Q: The target is an SRPBCC domain-containing protein from Roseibium sp.

Target sequence: MTLEKSVSIAVTSNAVFNALTSPQEIVKHFPFEAVTSDCREDGEITFQGAVNGVPFTDYGRITRFEPGKAFAYRYWSTNHGTERRPENELEVRYEIVAGQDQTHLKVVQDRISSPDYFDMMNTAWDHLLGALKQNLESRS

Starting minibinder: MSEQEEKEKRFALALYIVVMQMQFRKPNNEEYLKKVFSEVDDMQNEDLKKLLKDFYDEMMKMIESQ

Modelled complex:
Amino acid sequence: MTLEKSVSIAVTSNAVFNALTSPQEIVKHFPFEAVTSDCREDGEITFQGAVNGVPFTDYGRITRFEPGKAFAYRYWSTNHGTERRPENELEVRYEIVAGQDQTHLKVVQDRISSPDYFDMMNTAWDHLLGALKQNLESRS
Amino acid sequence: MSEQEEKEKRFALALYIVVMQMQFRKPNNEEYLKKVFSEVDDMQNEDLKKLLKDFYDEMMKMIESQ
């Protein structure tokens, strides 16, 4: 199953791209405590955090890095509780399109194997994208 | 937004990340979910509390059905 969620944000496409890709920005909009990134295609990106005192690390490789247009990565998380293998990785893809007065952001996730997880992930993405929108629009 | 409201919103964001990652979690770890969701009942934001409790219940149901 493939999840697609979209939001329109009243900021520039570069501002959206930076919010998704810059380590200093990511920690403002997403629940991570630290991010490191090579900031290039085929580079590494690592997200570190804790959920109610339980630490986790997401280990990622950047698959698209197109300023103002696209950002994607595949990752494995210590939260998965699986072996770190390609079949246990998730992929997140962002597509960014500049409009006249707003930017359109779409997130795409494939390989969702359960209808129940699909519904919960849909709701979770709506909340994450809504929070990102609110944060970015409050700056102007 | 008060300090408590912001704290609860960031806590909810972290639990949304857990939701997104649990489809691959092995072994199916009830202890992990109980730990990370343990303070949801103490939240002041009733809308977030209800949402997160519903997520917890659904994930526990899926674990039991495996």

A: All structures here, and every gain, loss or tie, are computed estimates rather than measurements.

Q: What do the replacements L15Q and Y16K do in the binder's first helix?

A: The variant comes out far behind in the prediction. In the starting design, L15 rests against target V51, and Y16 lies on target A124, H127 and L128. Polar side chains probably suit these largely hydrophobic surfaces poorly, but the variant cannot be placed reliably, so its contacts are unknown.

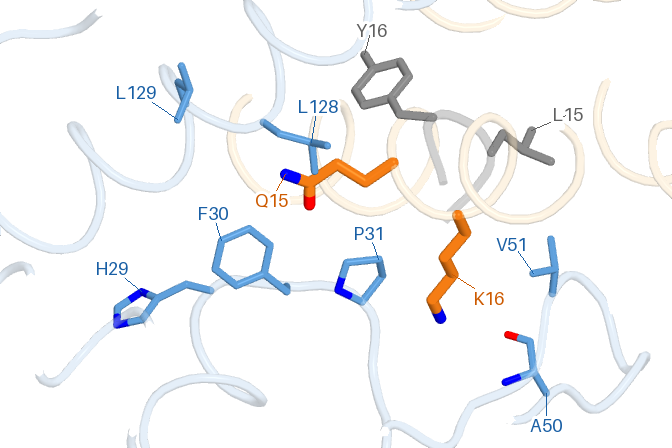
L15Q and Y16K overlaid on the earlier pose near target V51 and L128, with old side chains gray, new ones orange and target residues blue. The close-ups each come from a single predicted structure, whose polar contacts are dashed; only those that persist from model to model count as bonds in the text.

Q: How about V19I, Q21M, Y32I and E39R together?

A: This design is predicted to bind much worse. Binder Q21, in the first helix, hydrogen-bonds to target D58, S77 and N79, whereas methionine only leans on target H80. In the second helix, I32 loses the tyrosine's bond to target N79. I19 merely grazes target M120, although R39 settles against target N52. The lost hydrogen bonds are a plausible cause.

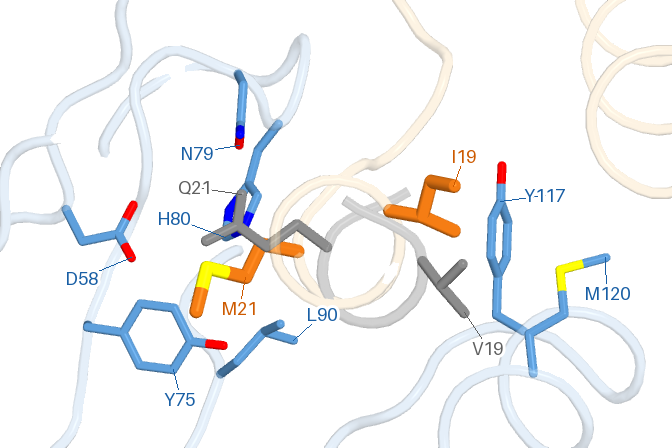
Q21M and V19I with target D58, N79, H80, Y117 and M120.

Q: What happens with A14V and M59S?

A: A much weaker binder is expected, with no dependable placement on the target. Binder A14 sits against target P31 and V51, where a branched valine may be crowded. In the third helix, binder M59 covers target M120, which a short, polar serine could hardly do.

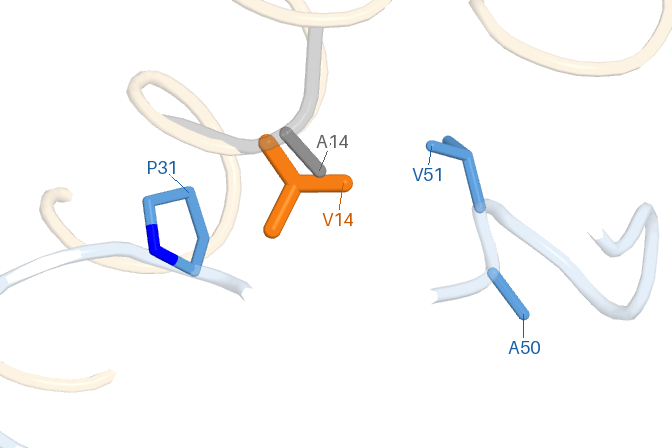
A14V beside target P31, A50 and V51.

Q: And R10V, V19A, F55I and M62R?

A: They fall far behind in the prediction, and the binding arrangement is uncertain. Valine cannot replace binder R10's hydrogen bond to the backbone of target F30. Binder V19, F55 and M62 all touch target M120, so shrinking two and charging the third may undo a shared hydrophobic cluster.

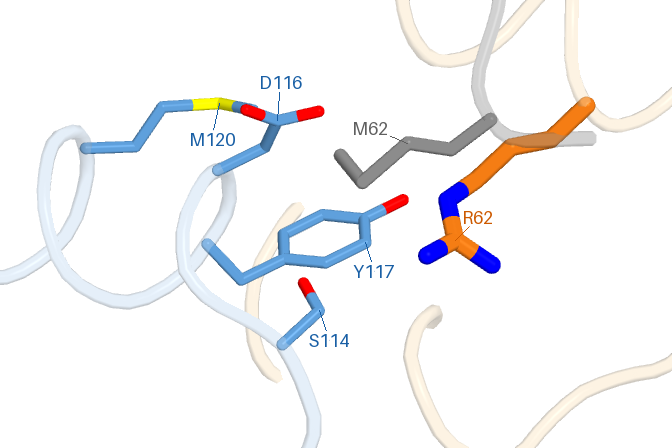
M62R near target S114, D116, Y117 and M120.

Q: How does the pair L13Y and Q21I fare?

A: It is predicted to bind far worse, and no trustworthy complex emerges. Binder L13 nestles among target P31, L128 and A131, perhaps too snugly for tyrosine. Isoleucine lacks the amide through which binder Q21 bonds to its polar partners.

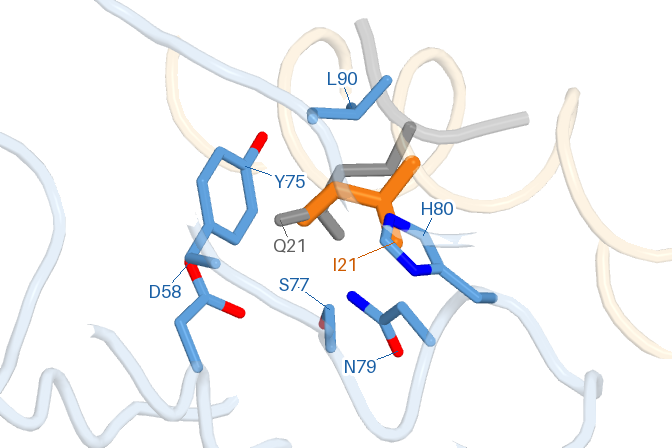
Q21I superimposed on the earlier pose, with target D58, S77, N79 and H80.

Q: What follows from M20N and S38D?

A: The design comes out well behind in the prediction. Binder M20, in the first helix, lies against target A124, W125 and L128. Asparagine gives those up, touching target M121 and hydrogen-bonding to target Y75 and Q109. In a binder loop, D38 loses the serine's bond to target N52. The new polar contacts apparently do not repay the losses.

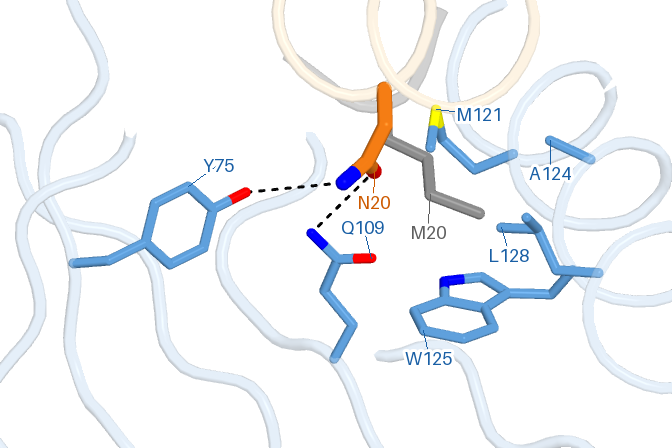
M20N among target Y75, Q109, M121, A124, W125 and L128.

Q: Trial 7 combines L15M, F24W, P27V and F55W. What is the outcome?

A: It is expected to be a far weaker binder, and its position on the target is unresolved. Binder F24, in a loop, contacts target H80 and L90, while F55 contacts target M120 and T123; tryptophan may be too bulky at either. Binder P27 only brushes target G81, but could help shape the start of the second helix. L15M also alters a contact with target V51, so no single cause stands out.

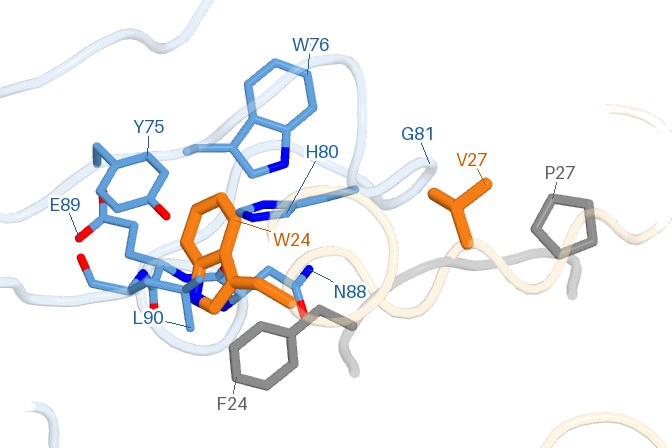
F24W and P27V laid onto the earlier pose, near target H80, G81 and L90.

Q: What about Y16H, Q23W, R25Y and E39Y?

A: Predicted binding is much worse. In the loop after the binder's first helix, W23 spreads over target D116, Y117, M120 and M121 but loses the glutamine's bond to the S113 backbone. Y25 trades backbone bonds with target N79 and H80 for one with N88. Binder H16 no longer reaches target L128, and Y39 scarcely meets the target. Added aromatic surface seems not to make up for what is displaced.

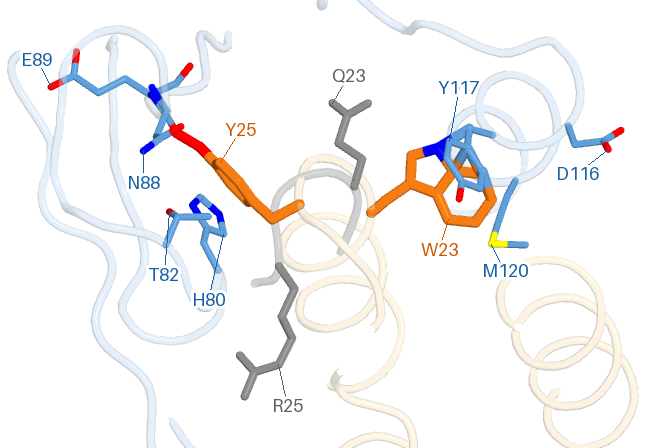
Q23W and R25Y with target H80, T82, N88, Y117 and M120.

Q: Where do Q23K and M62W leave the design?

A: Far behind in the prediction, without a credible bound structure. Binder Q23 and M62, the latter in the third helix, both rest on target Y117. A new charge on one side of that ring and a larger side chain on the other could disturb the fit.

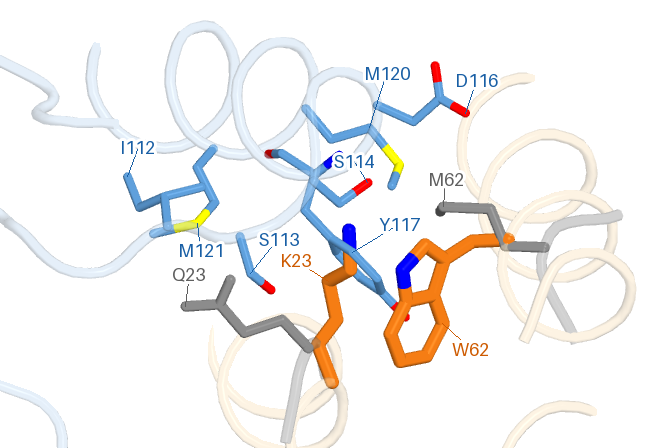
Q23K and M62W overlaid on the earlier pose, around target S113, D116, Y117 and M120.

Q: Trial 10 makes R10A, P27K, V36I and F55Y. What results?

A: A much weaker binder is expected, and its docking is uncertain. Alanine removes binder R10's side-chain bond to the target backbone, and P27K removes a rigid proline. V36I adds bulk against target V51 and V54, while F55Y brings a hydroxyl toward target M120 and T123. Any of these could contribute.

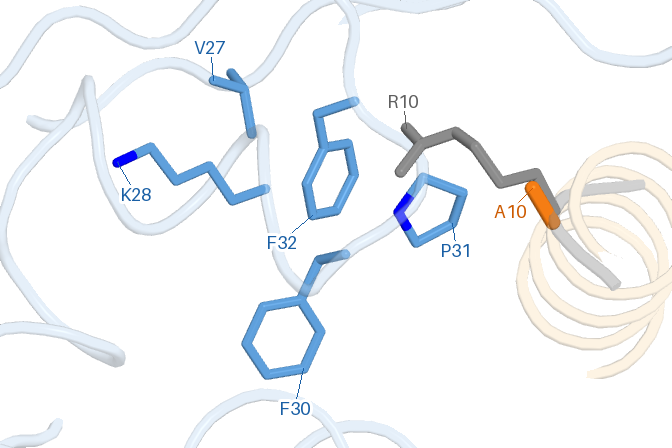
R10A set onto the earlier pose, beside target V27, F30, P31 and F32.

Q: What is the effect of L13R with Q21A?

A: The pair is predicted to bind far worse, with no well-defined complex. Arginine puts a charge where binder L13 meets nonpolar target P31, L128 and A131, and alanine removes the bonding amide of binder Q21. Both seem unfavorable, but their effects cannot be separated.

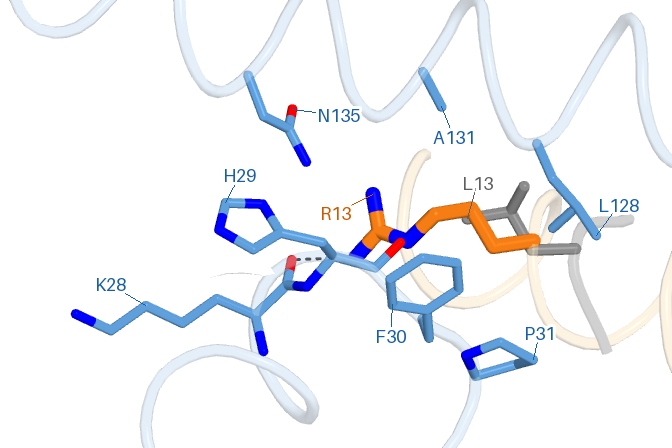
L13R near target P31, L128, A131 and N135.

Q: How do Q21Y, Q23F, K35Y and E58H compare with the running best?

A: They come out far behind in the prediction, and the new contacts cannot be read reliably. Large rings replace binder Q21 and Q23, probably disrupting their hydrogen bonds. Binder K35 originally lies on target V54, with its backbone bonded to target N52. E58H removes a negative charge near target D116, but any benefit is hidden.

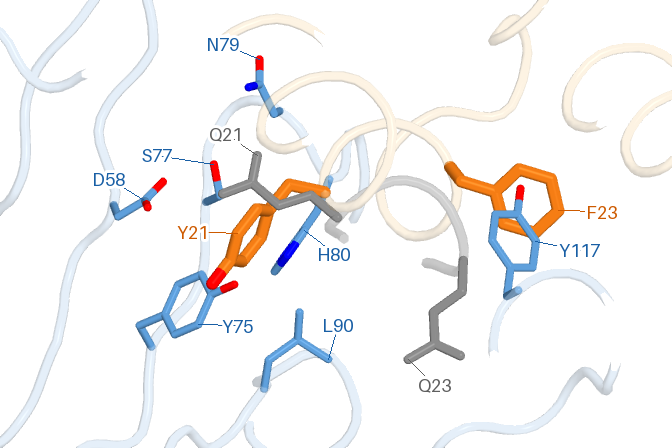
Q21Y and Q23F superimposed on the earlier pose, with target D58, S77, N79 and Y117.

Q: What do M20L and N29Q do?

A: This variant is predicted to bind better and becomes the running best, so both replacements carry forward. Binder L20 keeps target A124 and W125 and exchanges L128 for M121, while binder I17 now reaches target L128. Branched leucine may fit this hydrophobic patch better than flexible methionine. Position 29, in the binder's second helix, has no consistent target contact before or after, yet its contribution cannot be excluded.

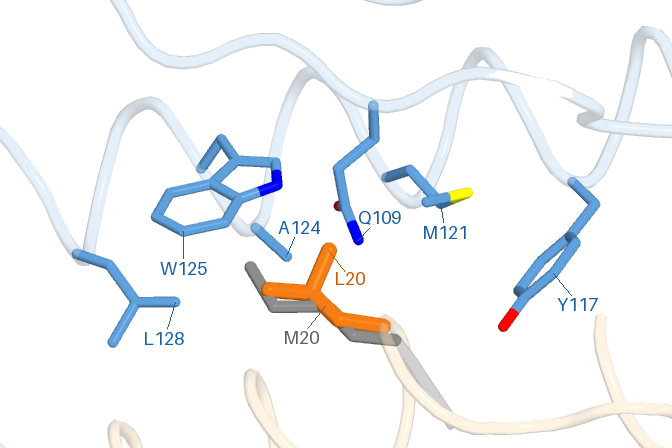
M20L among target M121, A124, W125 and L128.

Q: From there, what about L20M and F24Y?

A: It is expected to be a much weaker binder than the running best. The restored methionine touches target M121, A124, W125 and L128. Binder F24 has no steady partner in the running best, whereas Y24 meets target H80, T82 and S113. Elsewhere, binder A14 loses target V51, Y16 loses L128 and V19 loses A124. The first helix may sit differently, but the contacts do not clearly explain so large a drop.

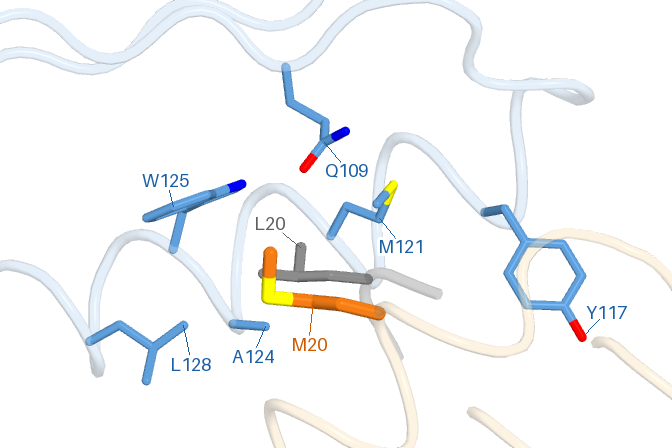
L20M with target Y117, M121, A124, W125 and L128.

Q: Trial 15 brings Y32K, L48Y, K53Q and E58R. How does it fare?

A: It comes out ahead in the prediction, and all four replacements join the running best. In the third helix, binder E58 sits near the like-charged target D116; arginine instead forms salt bridges with D116 and D119 and bonds to the D116 backbone, still touching target M120. Binder K32 keeps the contact with target V54 and the bond to N79, adding a bond to the T78 backbone. Binder positions 48 and 53 have no lasting target contact either way. Binder K9 gains a bond to target Q134, while R10 loses its bonds to the target backbone. The charge reversal is an attractive explanation, though it is never tested alone.

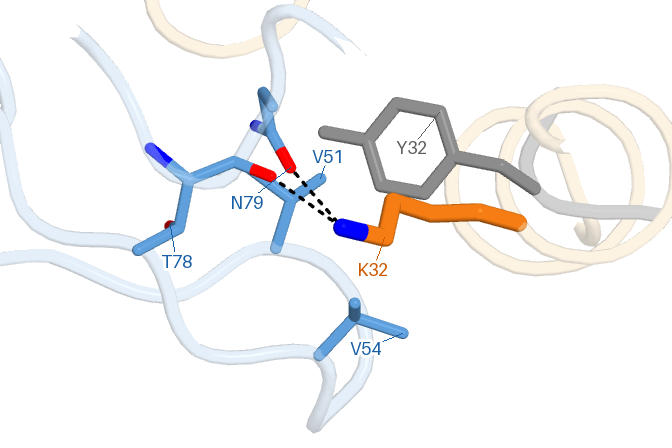
Y32K beside target V51, V54, T78 and N79.

Q: And Y16F, K32V, E39I and R58V?

A: The variant is predicted to bind far worse, leaving the running best unchanged. Binder V58 still touches target D116 and M120 but cannot form salt bridges, and V32 only skims target V54 and N79, without hydrogen bonds. F16 loses target L128, while I39 gains contact with target N52. Removing the polar contacts at binder positions 32 and 58 probably matters, though neither change is isolated.

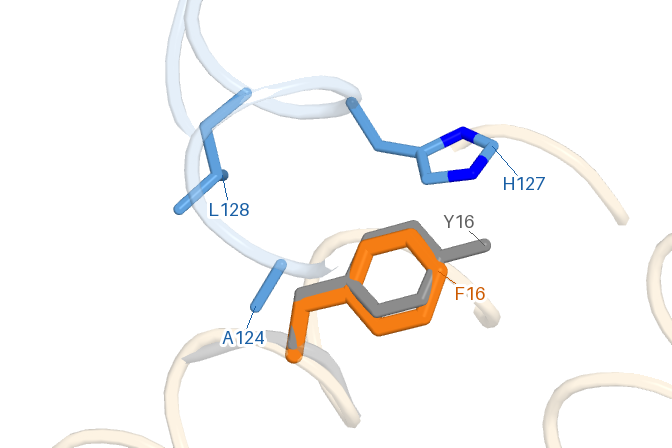
Y16F against target A124, H127 and L128.

Q: Which design is best overall?

A: The one from trial 15, carrying M20L, N29Q, Y32K, L48Y, K53Q and E58R. It is predicted to bind far better than the start, with a confidently modelled interface.

Final sequence: MSEQEEKEKRFALALYIVVLQMQFRKPNQEEKLKKVFSEVDDMQNEDYKKLLQDFYDRMMKMIESQ

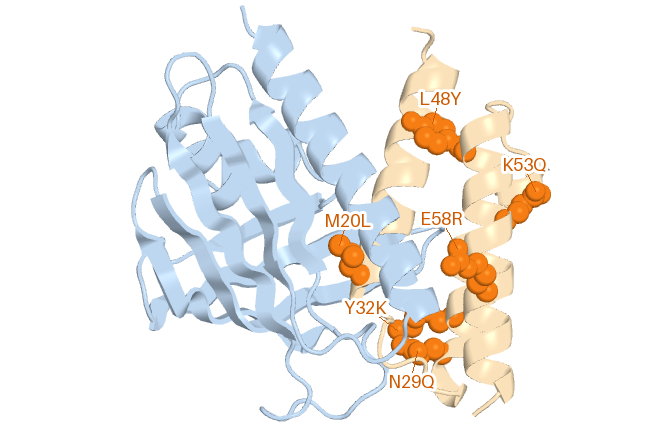
The final complex, with the target pale blue, the binder pale orange and side chains that differ from the start as orange spheres.

Q: What does this target want from a binder?

A: Every trial combines replacements, so preferences at single positions are inferences. The predictions favor a hydrophobic face on the binder's first helix: L13, A14 and I17 around target P31, Y16 along target A124, H127 and L128, and leucine at 20 against target M121, A124 and W125. Binder V19, F55, M59 and M62 cover target M120, and V36 meets target V51 and V54.

Around these, the predictions favor polar side chains with matching partners. Binder Q21 bonds to target D58 and N79, lysine at 32 reaches target T78 and N79, S38 bonds to target N52, and arginine at 58 complements target D116 and D119. Every variant that replaces Q21 falls far behind in the prediction.

The predictions argue against putting charged or small polar residues on the hydrophobic face, enlarging side chains that already fit, and trading hydrogen bonds for bulk in the binder's loop around Q23 and R25.